# An antibody Fv against LYR motif-containing protein 2

The surface this antibody covered was mostly helical, a strip of hydrophobic side chains bordered by arginines and lysines. It belonged to LYR motif-containing protein 2 from land plants. Every structure and outcome here came from prediction, and none from experiment.

Target: MDLQGFLLRARVLKLYRQALRAARKAPHDSRAELKQVIRQEMETNRDCKDRQKIRFLISEGTERLKGLTEMLGMQGHC

Starting Fv: VH: EVQLQQSGPELVKPGASVKISCKASGYTLAGSLINWVKQSHGKSLEWIGDIYPDNGKTSYNQKFKARATLTVDKSSSTAYMELRSLTSEDSAVYYCVKMWVSLDEEGIFAVWGTGTTVTVSS VL: DIVMTQSPASLAVSLGQRATISCRASKSLEDDGNVDLHWYQQKPGQPPKLLIYLVDYLQSGVPVRFSGSGSGTDFTLNIHPVEEEDVATYYCQHLNEYSITFGSGTKLEIK

Folding the sequences together gives this model.
Amino acid sequence: MDLQGFLLRARVLKLYRQALRAARKAPHDSRAELKQVIRQEMETNRDCKDRQKIRFLISEGTERLKGLTEMLGMQGHC
Amino acid sequence: EVQLQQSGPELVKPGASVKISCKASGYTLAGSLINWVKQSHGKSLEWIGDIYPDNGKTSYNQKFKARATLTVDKSSSTAYMELRSLTSEDSAVYYCVKMWVSLDEEGIFAVWGTGTTVTVSS
Amino acid sequence: DIVMTQSPASLAVSLGQRATISCRASKSLEDDGNVDLHWYQQKPGQPPKLLIYLVDYLQSGVPVRFSGSGSGTDFTLNIHPVEEEDVATYYCQHLNEYSITFGSGTKLEIK
């Protein structure tokens, strides 16, 4: 994993932490389940070495996170 | 805990070479990007290059590319930087830096070695 | 070719007050909404230590009185309240696919 690979993993980490942060806003009943889904997605893609595929997965994950954030944020702040 | 022990001070003549070691105690260097950084006058920080120990792939700052060689001995968990054709401008402290991303620990990590002082004198 | 300039070069702050350290890049550091910018602390006679990664994420074990912010070309490290142990030189660092670049450094002293 060279410098480019290090930067890609940093993007994955950032996305993961943002998803977990968003999940903290979920209703109490569903927090554990939502966290488990997020962890399963990270585990499924952990060993991906194709950099173009990794970039695509990051882009797709970012869009899914935006959707999640909007759904969870409907309680107050726009 | 990650500890990076570097070889001791070097006093060398202009034109000579030095080879600095950086040893990770108690485990392998696998999965980390090993960087080398020059600090001049206790202030300026300058990236020299990096090496990925798992496959030996290197990148170099163009300023140093002609004179620097980065290697790793995986069996001894030791990274090396060789710097050739030394001048007085190469007198500095040199650091190895182990950098990695951990999804399990949810962080980015950078651990700097103890530093190696190189003095190039007449 | 990114040059990162820190200001001020030297800063003296009273105990308990706020220290604000700036890092300015010659070009935007944004890459698809992400910035690989980190902050390091170097106490006298010691190697640098990572404080903050990815602009505003606090490294484990670093006190919450340290915080980071910024975007584009302008980034800030804040220390509030300043304590005796914070006497050090602070560096920003940027990474891209080709190189790693350090800022010029800011020395923090207690008034």

Numbering runs sequentially along each chain. Antibody residues carry VH or VL, and all others are the target's. The strip included Leu3, Phe6, Leu7, Ala10 and Leu13, with Arg11, Lys14, Arg17 and Arg46 nearby. Each mutant was compared with the working design, the best so far.

## VL Asn34→Asp + VL Leu54→Glu

VL Asn34 rested on Arg11 and hydrogen-bonded to Lys14, while VL Leu54 grazed Ala10 and Lys14. Predicted affinity held steady, and the starting design stayed. The aspartate formed salt bridges with Arg11 and Lys14, and the glutamate with Arg17. Exposed ion pairs may barely repay the cost of shedding water.

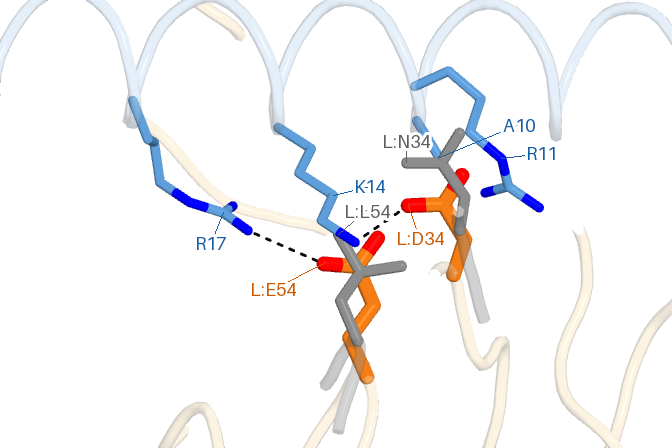
VL Asn34→Asp and VL Leu54→Glu near Arg11, Lys14 and Arg17, with old side chains gray, new ones orange and target residues blue. These views use one predicted model apiece and draw its polar contacts as dashes; some don't hold up in repeat predictions, and the text doesn't count them.

## VH Lys57→Arg + VH Trp100→Val + VH Ile108→Ser

VH Lys57 paired with Asp2, VH Trp100 brushed Phe6, and VH Ile108 lay against Phe6, Ala10 and Leu13. The mutant was predicted to bind worse and was dropped. No reliable pose emerged, though shrinking two hydrophobic side chains may have undermined CDR-H3.

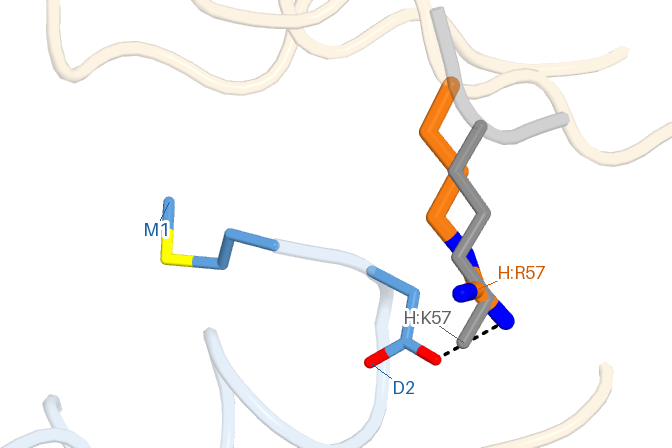
VH Lys57→Arg beside Met1 and Asp2.

## VH Tyr52→Phe + VL Tyr57→Met

VH Tyr52 touched Met1 and hydrogen-bonded to its backbone, and VL Tyr57 leaned on Arg17. The prediction came out level, so neither substitution was kept. The phenylalanine contacted Asp2 instead, and the methionine lay along Lys14 and Arg17. Both hydroxyls seemed dispensable.

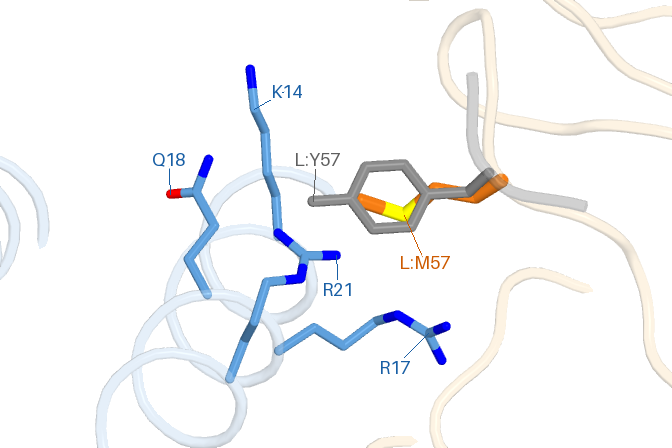
VL Tyr57→Met with Lys14, Arg17, Gln18 and Arg21.

## VH Val101→Glu + VH Leu103→Tyr + VH Gly107→Met

VH Val101 nestled among Phe6, Arg9, Ala10 and Leu13. VH Leu103 covered Val12 and Leu13, and VH Gly107 skimmed Leu13. Predicted affinity fell sharply, and the mutant was discarded. Its placement was uncertain, but burying a carboxylate on the hydrophobic strip was one plausible cause.

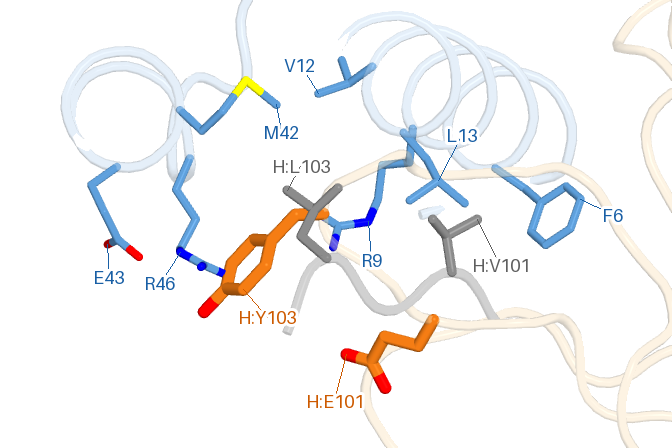
VH Val101→Glu and VH Leu103→Tyr, overlaid on the earlier pose, near Phe6, Arg9, Val12 and Leu13.

## VH Glu106→Thr + VH Gly107→Asp + VH Ile108→Val

VH Glu106 touched Tyr16, paired with Arg39 and hydrogen-bonded through its backbone to Arg17. Its two neighbours both met Leu13. This mutant came out far behind in the prediction and was set aside. Without a dependable pose, I could only suspect that the loop needed its flexible glycine, or disliked a charge near Leu13.

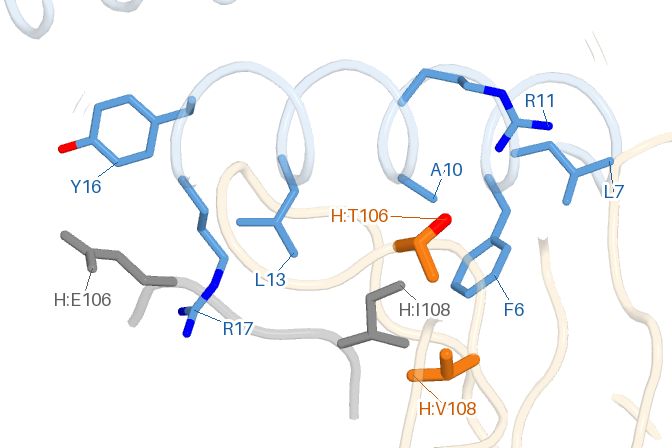
VH Glu106→Thr and VH Ile108→Val, overlaid on the earlier pose, near Phe6, Leu13, Tyr16 and Arg17.

## VH Trp100→Gln + VL Asn96→Ile

VH Trp100 only grazed Phe6, as VL Asn96 did Leu3 and Leu7. Predicted binding was essentially unchanged, and the working design stood. Both replacements stayed peripheral, which probably explained the tolerance. VH Ile108 also lost its contacts, while VL Leu95 reached Leu7.

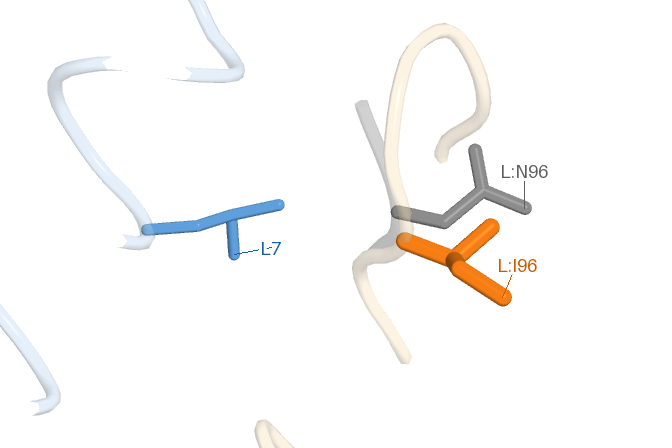
VL Asn96→Ile next to Leu7.

## VH Tyr52→Arg + VL Asp36→Glu

VH Tyr52 held Met1, and VL Asp36 touched Leu7 and paired with Arg11. The mutant tied in the prediction and was not kept. The arginine met Asp2 but approached the like-charged Arg51, and the glutamate lost the salt bridge. A new backbone hydrogen bond from VH Thr58 to Asp2 may have compensated.

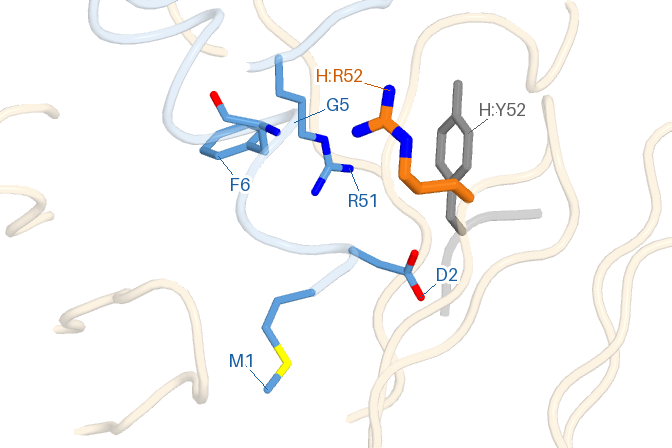
VH Tyr52→Arg with Met1, Asp2 and Arg51.

## VH Glu106→Asp + VL Gly33→Gln

VH Glu106 reached Arg39, and the backbone of VL Gly33 hydrogen-bonded to Lys14. Predicted affinity hardly moved, leaving the working design in place. The shorter acid gave up Arg39 but kept Tyr16 and Arg17, while the glutamine bonded to Arg11. The Arg39 salt bridge therefore looked expendable.

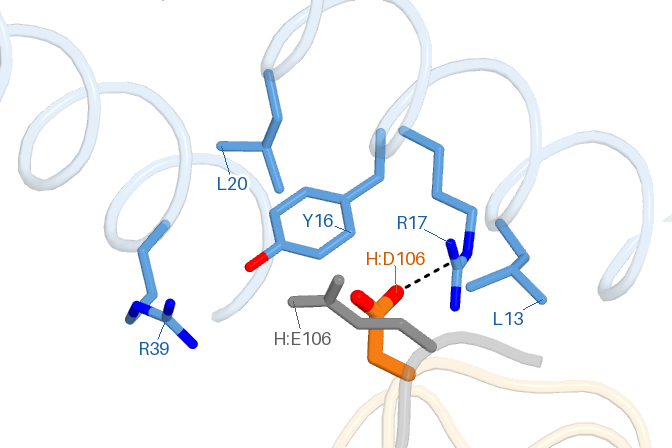
VH Glu106→Asp near Tyr16, Arg17 and Arg39.

## VH Glu106→Tyr + VL Asn34→Tyr + VL Tyr57→Trp

The original residues lined the basic border: VH Glu106 at Arg17 and Arg39, VL Asn34 at Arg11 and Lys14, and VL Tyr57 at Arg17. The mutant was predicted to bind more weakly and went no further. Three larger aromatics may have crowded that border, although no trustworthy pose showed it.

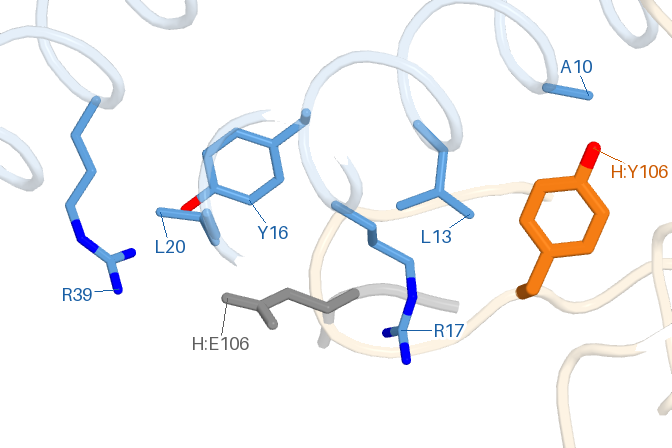
VH Glu106→Tyr, overlaid on the earlier pose, near Tyr16, Arg17 and Arg39.

## VH Leu33→Val + VH Val101→Tyr + VH Asp104→Trp

VH Leu33 touched Asp2 and Leu3, VH Val101 sat on the strip, and VH Asp104 paired with Arg46. Predicted affinity fell, so the starting design remained. The pose was unresolved. Tyrosine was perhaps too large for the valine's place, but the other substitutions could also have been responsible.

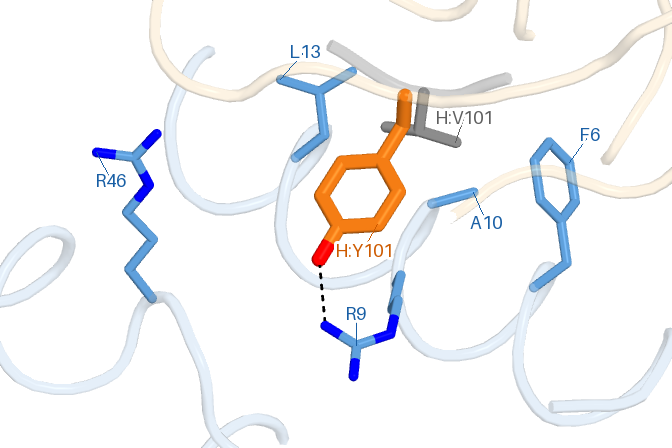
VH Val101→Tyr among Phe6, Arg9, Ala10 and Leu13.

## VH Leu33→Phe + VH Tyr52→Asp

Both positions faced the target's amino terminus, VH Leu33 at Asp2 and Leu3 and VH Tyr52 at Met1. This mutant was predicted to bind better and became the working design. The phenylalanine kept the leucine's contacts and added Phe6. The aspartate preserved the hydrogen bond to Met1, despite sitting near the like-charged Asp2. Wider hydrophobic coverage was a likely reason, though neither substitution was tested alone.

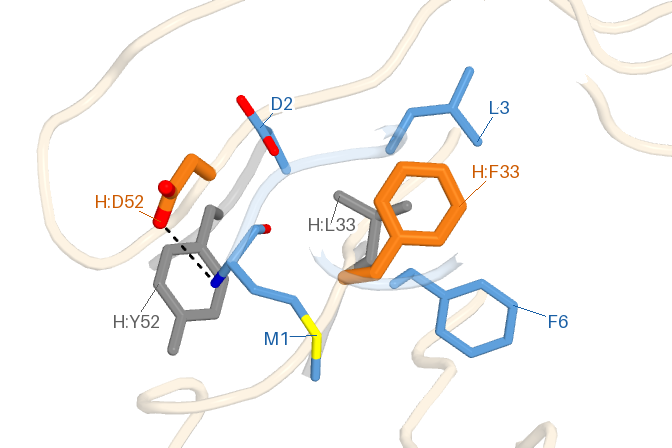
VH Leu33→Phe and VH Tyr52→Asp with Met1, Asp2, Leu3 and Phe6.

## VH Leu103→Phe + VH Glu106→Leu + VL Tyr53→Gln

VH Leu103 covered Val12 and Leu13, VH Glu106 now paired with both Arg17 and Arg39, and the framework residue VL Tyr53 skimmed Leu13 and Arg17. Predicted affinity rose, and all three substitutions were carried forward. The phenylalanine extended to Arg9 and Met42. The leucine lay on Leu13 and Tyr16, keeping the backbone bond to Arg17, and the glutamine also hydrogen-bonded to Arg17. Together, these contacts seemed to outweigh two lost salt bridges.

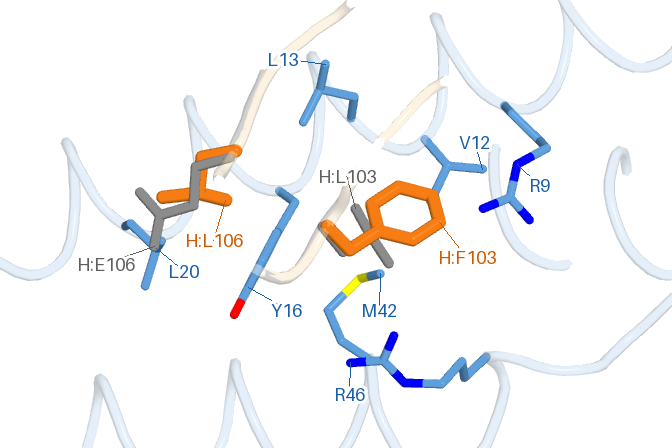
VH Leu103→Phe and VH Glu106→Leu near Arg9, Val12, Leu13, Tyr16 and Met42.

## VH Met99→Leu + VH Ser102→Asp + VH Asp104→Gly

VH Met99 rested on Phe6, and VH Ser102 brushed Leu13. VH Asp104 paired with Arg46 but lay close to Glu43. The mutant came out ahead in the prediction and took over as the working design. The leucine kept Phe6, the new aspartate took up Arg46, and the glycine made only glancing contact. Moving the acid probably preserved the attraction while easing repulsion from Glu43. VH Phe103 also gained Tyr16 and Asn45, and VH Asp54 paired with Lys49.

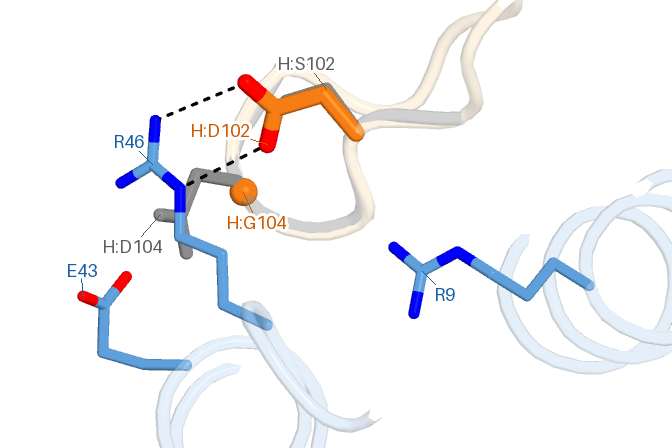
VH Ser102→Asp and VH Asp104→Gly near Arg9, Glu43 and Arg46, with the earlier binder overlaid on the new pose.

## VH Ser32→Phe + VL Asp31→Arg

VH Ser32 shared a backbone hydrogen bond with Met1, while VL Asp31 no longer had a stable partner. The mutant was predicted to bind more tightly, and both substitutions were kept. The phenylalanine packed against Met1 and Arg9, plausibly burying more surface. The arginine merely grazed Leu7, but its neighbour VL Asp32 gained a backbone hydrogen bond to Arg11, so either change could have contributed.

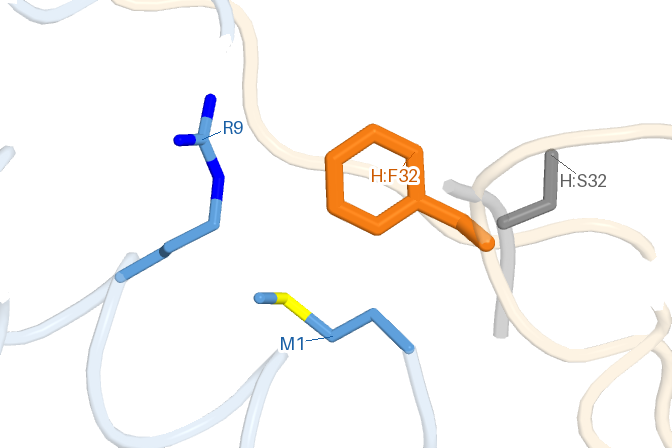
VH Ser32→Phe beside Met1 and Arg9.

## VH Asp50→Leu + VL Tyr57→Ser + VL Ile100→Leu

VH Asp50 lightly touched Leu3, VL Tyr57 leaned on Arg17, and VL Ile100 packed against Leu3. The mutant was predicted to bind far worse and was rejected. The pose shifted, with VH Leu50 only skimming the strip, VL Ser57 losing Arg17 and VL Leu100 retaining Leu3. VH Asp52 lost its packing on Met1 and Asp2, and VH Lys57 its salt bridge to Asp2. The grip had apparently loosened at both ends.

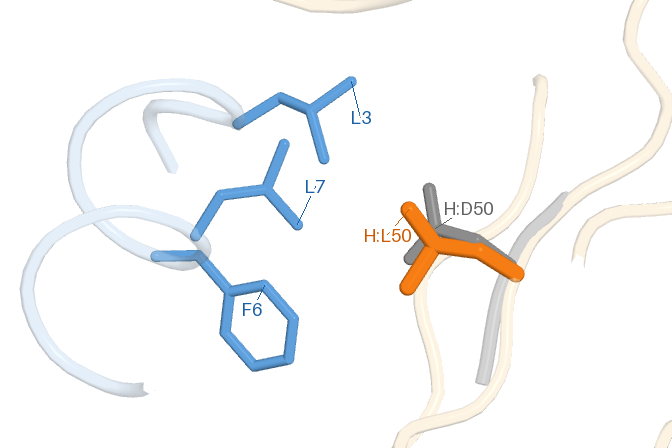
VH Asp50→Leu near Leu3, Phe6 and Leu7, with the earlier binder overlaid on the new pose.

## VH Phe103→Leu + VL Gln53→Glu

VH Phe103 spanned Arg9, Val12, Leu13, Tyr16, Met42, Asn45 and Arg46, and VL Gln53 hydrogen-bonded to Arg17. Predicted affinity fell steeply, and the working design was retained. The leucine reached only Leu13, and the distant salt bridge from VH Lys57 to Asp2 disappeared. The glutamate did pair with Arg17, but that probably could not replace the ring's broad packing.

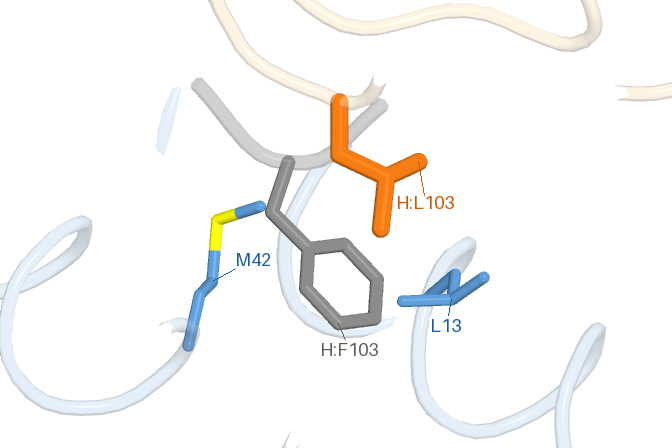
VH Phe103→Leu near Leu13 and Met42, with the earlier binder overlaid on the new pose.

## What the target wants from a binder

The best design was the mutant that added VH Ser32→Phe + VL Asp31→Arg to the three sets already kept. It had a confidently modelled interface and was predicted to bind far better than the start.

Final Fv: VH: EVQLQQSGPELVKPGASVKISCKASGYTLAGFFINWVKQSHGKSLEWIGDIDPDNGKTSYNQKFKARATLTVDKSSSTAYMELRSLTSEDSAVYYCVKLWVDFGELGIFAVWGTGTTVTVSS VL: DIVMTQSPASLAVSLGQRATISCRASKSLERDGNVDLHWYQQKPGQPPKLLIQLVDYLQSGVPVRFSGSGSGTDFTLNIHPVEEEDVATYYCQHLNEYSITFGSGTKLEIK

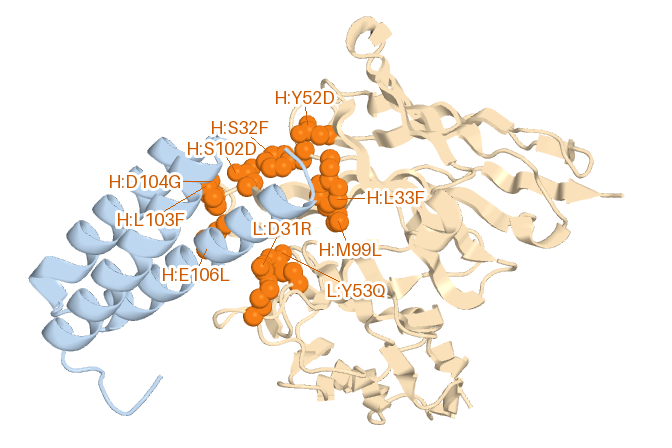
The final complex, with the target pale blue, the binder pale orange and side chains that differ from the start as orange spheres.

The predictions favored broad hydrophobic coverage, although substitutions always came in groups, so individual preferences remain inferences. Phenylalanines at VH 32 and 33 covered Met1, Leu3 and Phe6, and another at VH 103 bridged Val12, Leu13 and Met42. Aliphatic side chains suited the rest of the strip: VH Leu99, VH Val101, VH Leu106 and VH Ile108.

Around the border, the predictions favored an acid at VH 102 that reached Arg46 while avoiding Glu43. VH Asp52 bonded to Met1, VH Lys57 paired with Asp2, and VL Gln53 and VL Tyr57 held Arg17.

They disfavored combinations that put charge or bulk at VH 101, replaced VH Gly107, or shrank VH Phe103, VH Ile108 or VL Tyr57. Extra VL salt bridges brought no predicted gain, so the models favored covering the strip over pairing every charge around it.